Scientist: How does a binder grip a surface where arginines, lysines and acidic residues lie among hydrophobic side chains? That is the problem posed by this DUF4258 domain-containing protein from the Microgenomates group.

The target sequence is: MPRYVYTLHAQLKLKKESAAKLGINKIKIEKIIQYPEALDESEKPVIIAIGKLTETLSLNVPYRKVKDKVRIITFYPARRGRYESKILSGR

The starting minibinder, of 92 residues, is: SIESKIEELLKVFREEGPEAAIRAFAEMVRKSGEERGNESAVDDAGSFESPKTMAALVEEAVGEEPGEKRLEEFSEEEFKKALEELAKEYLQ

Modelled complex:
Amino acid sequence: MPRYVYTLHAQLKLKKESAAKLGINKIKIEKIIQYPEALDESEKPVIIAIGKLTETLSLNVPYRKVKDKVRIITFYPARRGRYESKILSGR
Amino acid sequence: SIESKIEELLKVFREEGPEAAIRAFAEMVRKSGEERGNESAVDDAGSFESPKTMAALVEEAVGEEPGEKRLEEFSEEEFKKALEELAKEYLQ
């Protein structure tokens, strides 16, 4: 079982009402790291895990491994529908 | 002071570009953490060397939709706003 450590920034962000309104919590974030729909590994040692938040939003979770811990840097929603919208419009 | 550190980072931004500025900020966080014996802050410092991560933090600070811009697309004023917020967290 990996040990998850949140940066000070990420901890403060989790306390914001905007995170609660989107159902973002540590359980969701850690599941996305464990079972991502996609990974962006272009900026190692930082990896961005991408997973479903809603039908129209993904959650992007930049993290890095430091020693024996997975350090969660931040998290932010992004539109799933950008990709899906282009497909649905017949392009 | 925090204000003078931000002005130093903005000079790096103007003269060397945003990627150099985020590396300089990460070094300030690392140094401050070491001086204060704050291992958590030292460990956090490397997080700020990722351009995509920092771009998302700038978008958040200015209230824009994350994931739309690359780091080099932000104005000095937008970049400053993100640095001010992070500096309150890490350099106080």

Colleague: It has to cover the nonpolar patches while finding partners for the charges beside them. All structures and binding effects discussed here are computed, not measured.

Scientist: In the binder's helix 4, Pro51 rests against target Glu43, and Leu57 against target His9 and Thr74. Is Pro51 to Asp with Leu57 to Arg predicted to improve on the starting baseline?

Colleague: No, it is a large step backward, with no reliable bound arrangement predicted. An acid beside Glu43 and a charge in leucine's packing site could each be responsible.

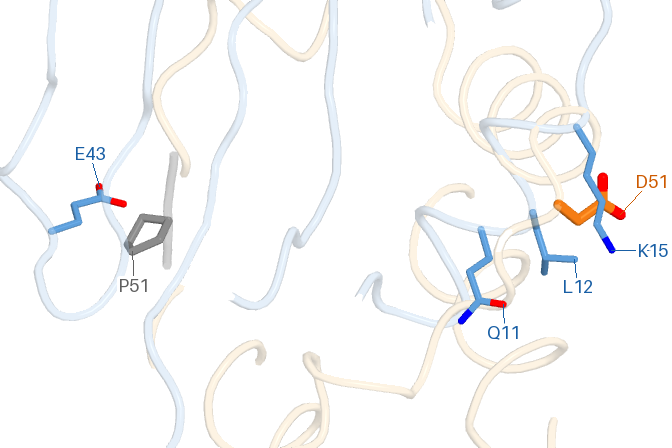
Pro51 to Asp overlaid on the baseline pose, with the old side chain gray, the new one orange, and target Gln11, Leu12, Lys15 and Glu43 blue. The close-ups each come from a single predicted structure, whose polar contacts are dashed; a bond that most other predictions lack is treated as absent in the text.

Scientist: Binder Gly46 grazes target Arg64, while Lys52 pairs with target Asp40 and contacts Ser42, Glu43 and Ile48. What do Gly46 to Ala and Lys52 to Asp do to the strength of the complex?

Colleague: They weaken it greatly in the prediction. Ala46 adds little. Asp52 finds target Lys86 but lies near the acidic Asp40 and Glu43, so repulsion is a likely cause.

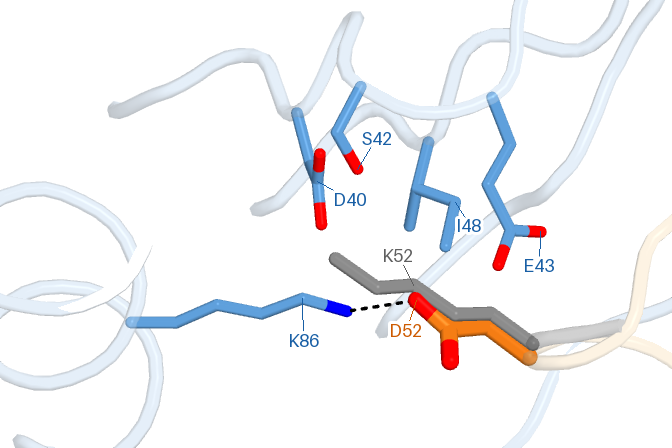
Lys52 to Asp, with target Asp40, Ser42, Glu43, Ile48 and Lys86.

Scientist: Binder Asp43 forms salt bridges with target Lys67 and Arg71, and Tyr90 hydrogen-bonds to the target backbone at Leu8 and His9. Could Asp43 to Thr with Tyr90 to Ser cost some grip?

Colleague: Yes, the predicted grip loosens sharply, and the binder's placement becomes uncertain. Threonine lacks the charge and serine probably lacks the reach, though their effects cannot be separated.

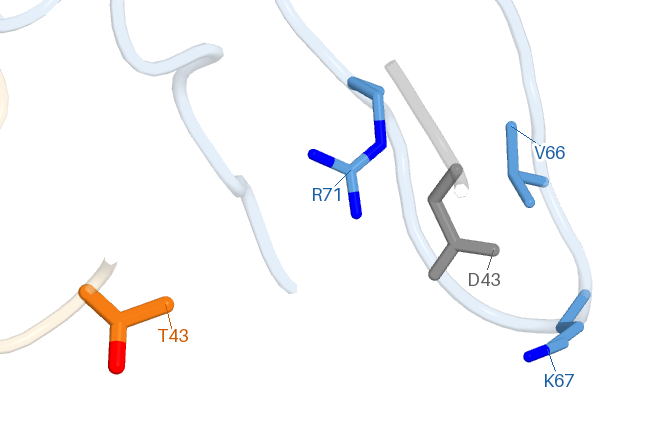
Asp43 to Thr overlaid on the baseline pose, with target Val66, Lys67 and Arg71.

Scientist: Take Lys52 to Glu, by the target's acidic patch, and Leu57 to Lys, against target His9 and Thr74. Does this variant retain less affinity than the baseline?

Colleague: Yes, far less is predicted, and no dependable complex emerges. As before, an acid at 52 or a positive charge at 57 may be unwelcome.

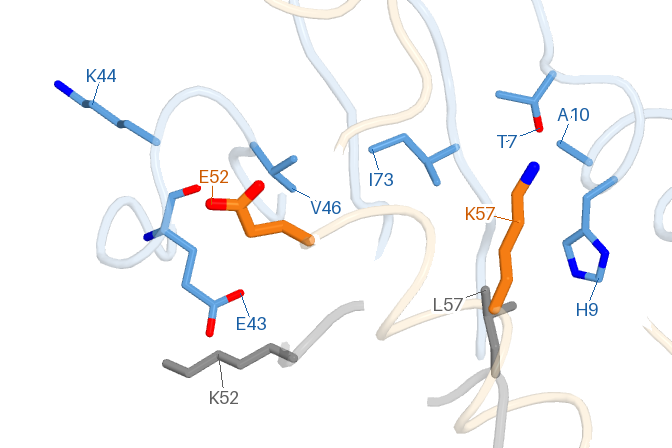
Lys52 to Glu and Leu57 to Lys overlaid on the baseline pose, with target His9, Glu43, Val46 and Ile73.

Scientist: Binder Ser50, in a loop, hydrogen-bonds to target Glu43, and Ala56 touches target Tyr76. Is Ser50 to Met with Ala56 to Trp a predicted improvement?

Colleague: No, a step backward. Met50 lies against target Pro45 and Val46, and Trp56 against Val46, Ile48 and Pro62. The serine's hydrogen bond disappears and the binder shifts, losing helix 3 contacts, perhaps to accommodate the bulk.

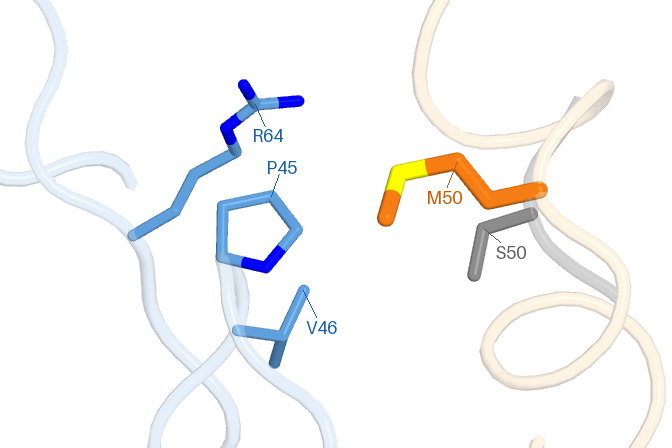
Ser50 to Met, with the old binder overlaid on the new pose beside target Pro45, Val46 and Arg64.

Scientist: What happens to the complex with Asp43 to Gly and Ser50 to Asn, which replace the binder's partners for target Lys67, Arg71 and Glu43?

Colleague: It is predicted to be much weaker, with no trustworthy docking. Glycine removes the charge and may destabilize helix 3, but asparagine could contribute too.

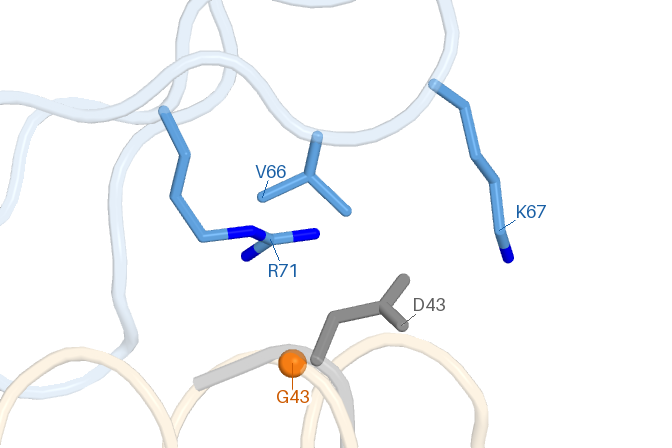
Asp43 to Gly overlaid on the baseline pose, with target Val66, Lys67 and Arg71.

Scientist: Binder Ser47, in helix 3, sits against target Ile73, and Ala56 against target Tyr76. Could Ser47 to Asp with Ala56 to Ile loosen the grip?

Colleague: No, the modelled grip tightens, and both edits enter the baseline. Asp47 forms salt bridges with target Arg64 and Arg71, while Ile56 spans target Pro62 and Tyr76. The binder shifts, and its Asp43 largely disengages. Charge pairing and fuller hydrophobic packing may both help.

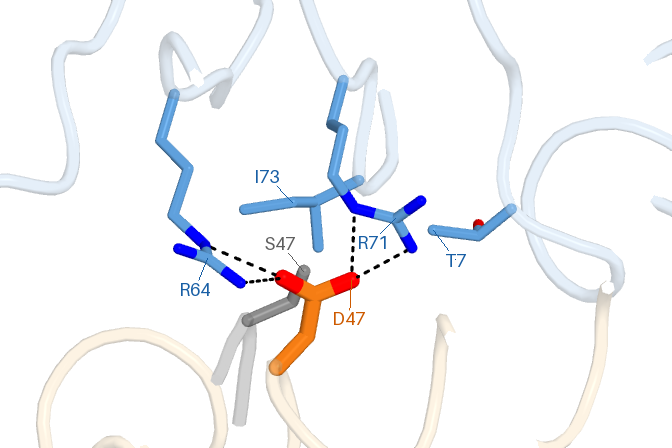
Ser47 to Asp, with target Thr7, Arg64, Arg71 and Ile73.

Scientist: In binder helix 5, Glu85 skims target His9, while Glu89 hydrogen-bonds to it and touches target Leu12. Does Glu85 to Val with Glu89 to Gln retain less affinity?

Colleague: Yes, much less by prediction. Val85 has no lasting contact, and Gln89 only brushes target Leu8. Helix 5 seems to lose its hold around His9, though either edit could be the cause.

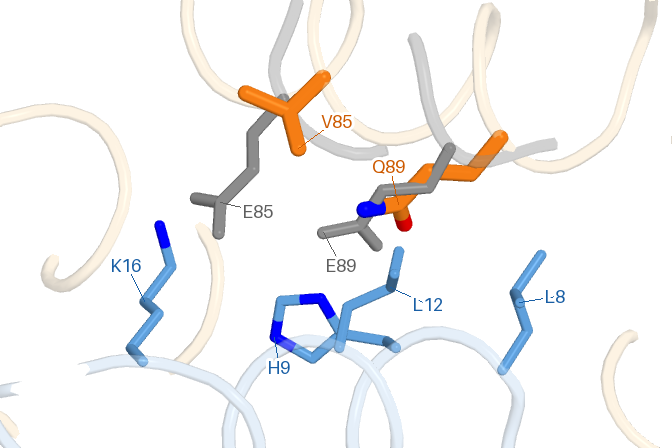
Glu85 to Val and Glu89 to Gln, with target Leu8, His9, Leu12 and Lys16.

Scientist: Binder loop residue Glu65 pairs with target Arg82, and Tyr90 still bonds to the target backbone. Is Glu65 to Tyr with Tyr90 to Phe expected to beat the baseline?

Colleague: No, it falls far behind. The binder moves, with Tyr65 against target Pro77 and Phe90 scarcely reaching target Arg71. Losing the loop's charge, the hydroxyl at 90, or both plausibly explains it.

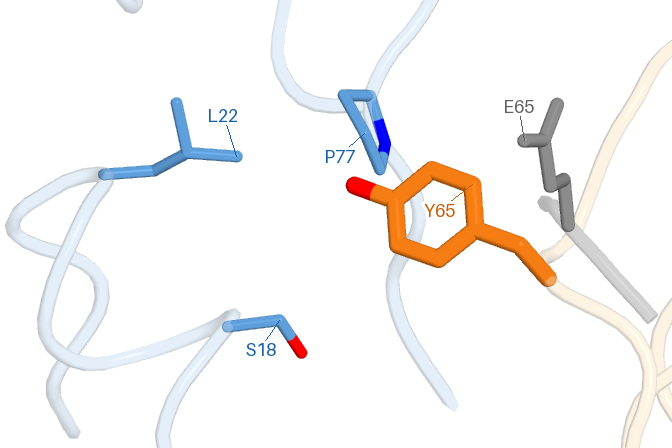
Glu65 to Tyr, with the old binder overlaid on the new pose beside target Ser18, Leu22 and Pro77.

Scientist: Binder Glu60 pairs with target Lys13 and hydrogen-bonds to His9 and Thr74, while binder Glu68 pairs with target Lys86. What do Glu60 to Gln and Glu68 to Ser do to binding strength?

Colleague: Nothing notable is predicted, so the baseline stays. Gln60 hydrogen-bonds to target Lys13 and Thr74, and Ser68 grazes target Arg82. Neither charge seems essential when those hydrogen bonds are available.

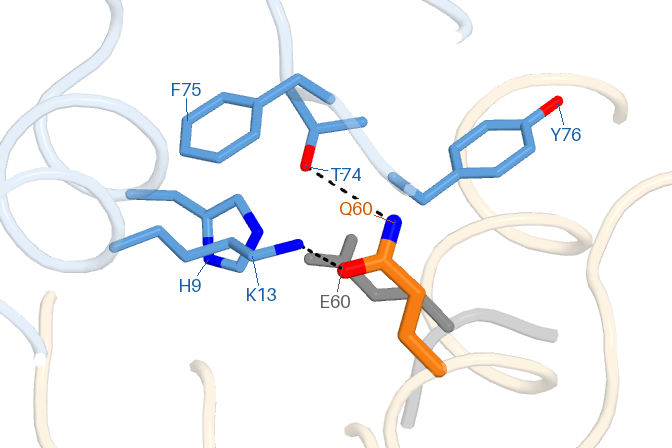
Glu60 to Gln, with target His9, Lys13 and Thr74.

Scientist: Binder Ala41 has no stable target contact, while Asp47 bridges target Arg64 and Arg71. Could Ala41 to Phe with Asp47 to Tyr cost some grip?

Colleague: Yes, the computed grip loosens greatly. Phe41 stays unengaged. Tyr47 packs widely, including against target Val46, Pro62 and Ile73, and hydrogen-bonds to the target backbone. Those contacts apparently cannot replace the salt bridges, although Phe41 may also do harm.

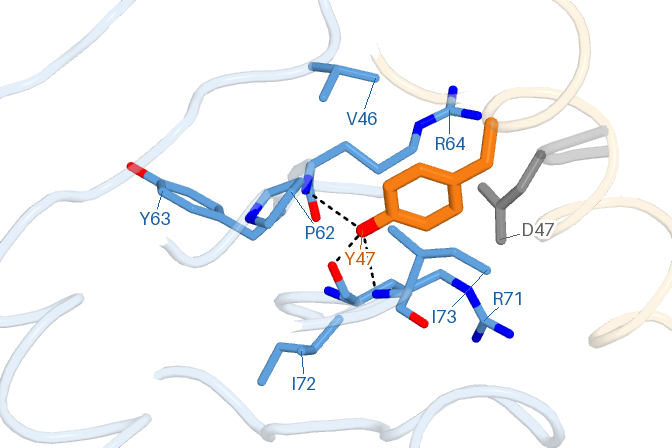
Asp47 to Tyr, with target Val46, Pro62, Arg64, Arg71 and Ile73.

Scientist: Binder Glu60 contacts target His9, Lys13 and Thr74, and Glu65 pairs with target Arg82. Does Glu60 to Asp with Glu65 to Lys retain less affinity?

Colleague: Yes, predicted affinity drops. Asp60 keeps the salt bridge but loses the hydrogen bonds, and Lys65 disengages. Aspartate is probably too short, and lysine is poorly matched to an arginine.

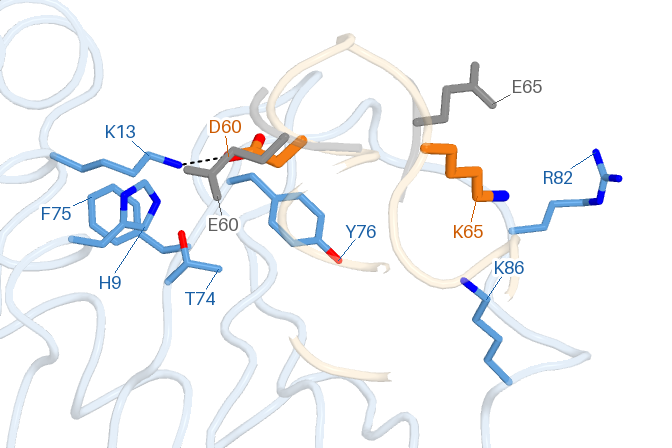
Glu60 to Asp and Glu65 to Lys, with target His9, Lys13, Thr74 and Arg82.

Scientist: Binder Asp43 now only brushes target Arg71. Is Asp43 to Pro a predicted improvement when Glu65 to Gly also replaces the partner of target Arg82?

Colleague: No, a large setback. Pro43 remains marginal, Gly65 makes no steady contact, and the binder shifts, pulling its Asp44 from target Thr7, Leu8 and Arg71. Proline may distort helix 3, compounding the loop's lost salt bridge.

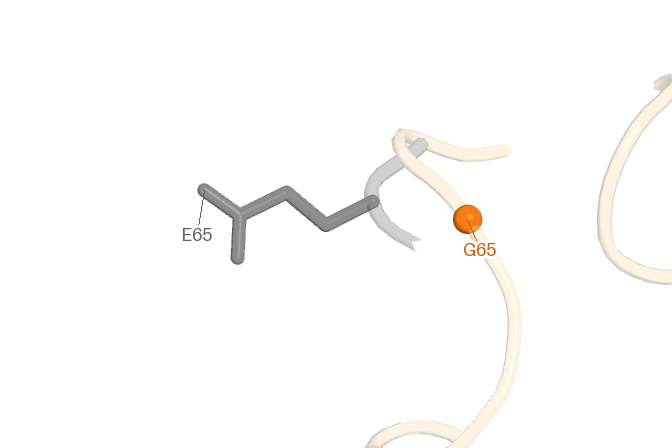
Glu65 to Gly, with the old binder overlaid on the new pose.

Scientist: In binder helix 3, Gly46 hardly reaches target Arg64, and Phe48 has no consistent target contact. What do Gly46 to Glu and Phe48 to Tyr do to the complex?

Colleague: They strengthen it in the prediction, and both join the baseline. Glu46 lies along Arg64 in a salt bridge, Tyr48 lightly touches target Thr7 and His9, and Asp47 gains packing against target Ile73. The added charge pair is a plausible reason, but neither edit is tested alone.

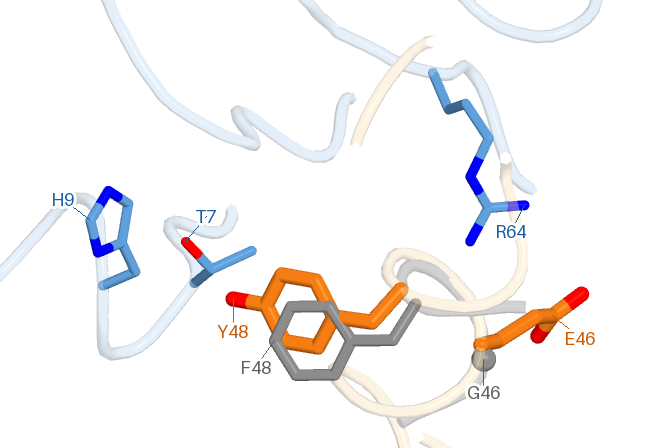
Gly46 to Glu and Phe48 to Tyr, with target Thr7, His9 and Arg64.

Scientist: Binder Asp44 touches target Thr7, bonds to the Leu8 backbone and pairs with Arg71. Could Asp44 to Tyr, along with Glu46 to Trp opposite target Arg64, loosen the grip?

Colleague: Yes, the predicted loss is large. Tyr44 rests on target Leu8, Trp46 only skims target Arg71, and binder Asp47 loses its bridge to Arg64. Aromatic rings seem poor substitutes for this acidic cluster.

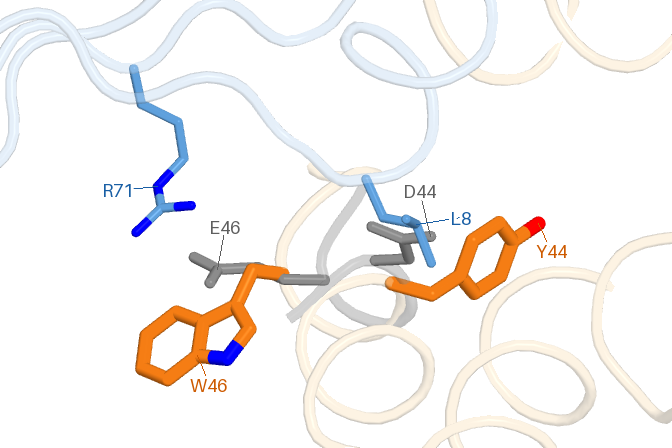
Asp44 to Tyr and Glu46 to Trp, with the old binder overlaid on the new pose beside target Leu8 and Arg71.

Scientist: Binder Asp47 pairs with target Arg64 and Arg71, and Leu57 sits against target His9 and Thr74. Does Asp47 to Leu with Leu57 to Tyr retain less affinity?

Colleague: Yes, far less is expected. Leu47 touches target Arg64 and Ile73, while Tyr57 keeps leucine's partners and bonds to the Ile73 backbone. The missing charge probably outweighs the added contact.

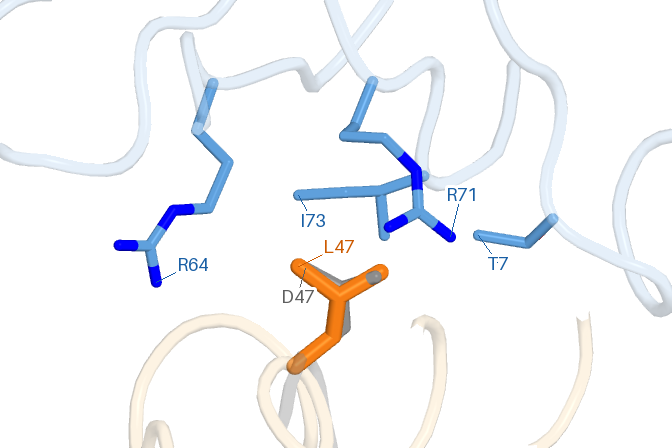
Asp47 to Leu, with target Thr7, Arg64, Arg71 and Ile73.

Scientist: Binder Ser32, in helix 2, has no regular target contact, while Glu89 engages target His9 and Leu12. Is Ser32 to Val with Glu89 to Gln predicted to be better?

Colleague: No, roughly equal, and the baseline stays. Val32 remains unengaged, and Gln89 preserves the packing and the His9 hydrogen bond. That casts suspicion on Glu85 to Val in the earlier pairing, although the baseline has since changed.

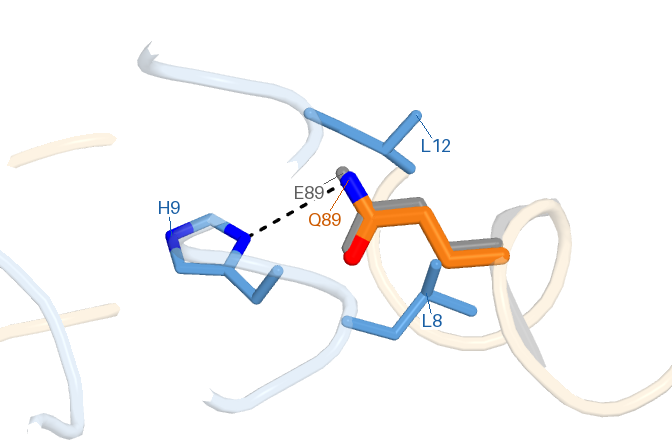
Glu89 to Gln, with target Leu8, His9 and Leu12.

Scientist: Binder Asp43 grazes target Arg71, and Thr53 grazes target Val46 and Ile73. What do Asp43 to Gln and Thr53 to Trp do to binding strength?

Colleague: They sharply reduce it in the model. Gln43 stays peripheral, while Trp53 presses against target Val46, Tyr63, Arg64, Arg71 and Ile73. Binder Glu46 and Glu65 lose their bridges to target Arg64 and Arg79, suggesting that the large ring disturbs the fit.

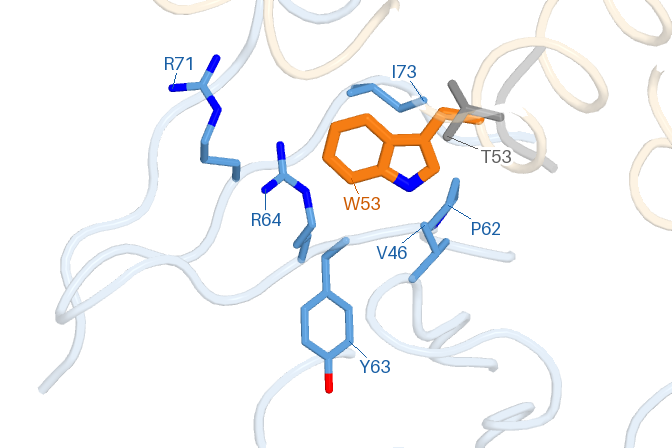
Thr53 to Trp, with target Val46, Tyr63, Arg64, Arg71 and Ile73.

Scientist: Could Asp47 to Met, facing target Arg64 and Arg71, and Leu57 to Arg, facing target His9 and Thr74, cost some grip?

Colleague: Yes, the predicted grip is much looser. Met47 touches the arginines without balancing their charge, and Arg57 keeps His9 but loses Thr74. The binder shifts, shedding contacts at its Asp44 and Ile56. Both edits probably worsen the charge match.

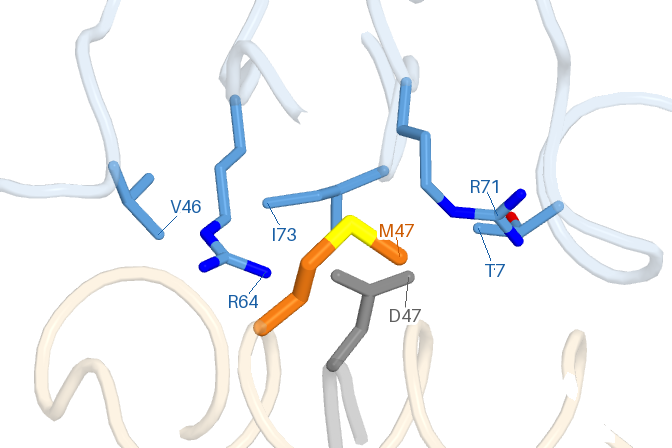
Asp47 to Met, with target Thr7, Val46, Arg64, Arg71 and Ile73.

Scientist: Which design comes out best overall?

Colleague: The one carrying Ser47 to Asp, Ala56 to Ile, Gly46 to Glu and Phe48 to Tyr. It is predicted to bind far better than the start, with a confidently modelled interface.

Its sequence is: SIESKIEELLKVFREEGPEAAIRAFAEMVRKSGEERGNESAVDDAEDYESPKTMAILVEEAVGEEPGEKRLEEFSEEEFKKALEELAKEYLQ

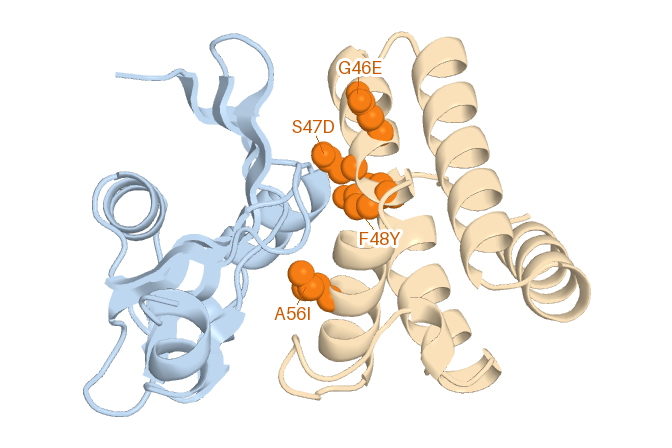
The final complex, with the target pale blue, the binder pale orange and the side chains that differ from the start as orange spheres.

Scientist: So what does this target want from a binder?

Colleague: The predictions favor acids at binder positions 44, 46 and 47, facing target Arg64 and Arg71, and at 65, facing target Arg79 and Arg82. They favor medium-sized hydrophobic residues in helix 4, with Ile56 against target Pro62 and Tyr76, and Leu57 against target His9 and Thr74. Binder positions 60 and 89 appear to need reach and hydrogen bonding more than charge, while Tyr90 offers its hydroxyl to the target backbone.

Because the edits come in pairs, individual preferences remain inferences. Still, the predictions argue against acids at binder position 52, positive charges at 57, tryptophan at 53 or 56, and helix breakers at 43. Most consistently, they disfavor trading the arginine-facing acids for hydrophobic bulk, even when it touches more of the target.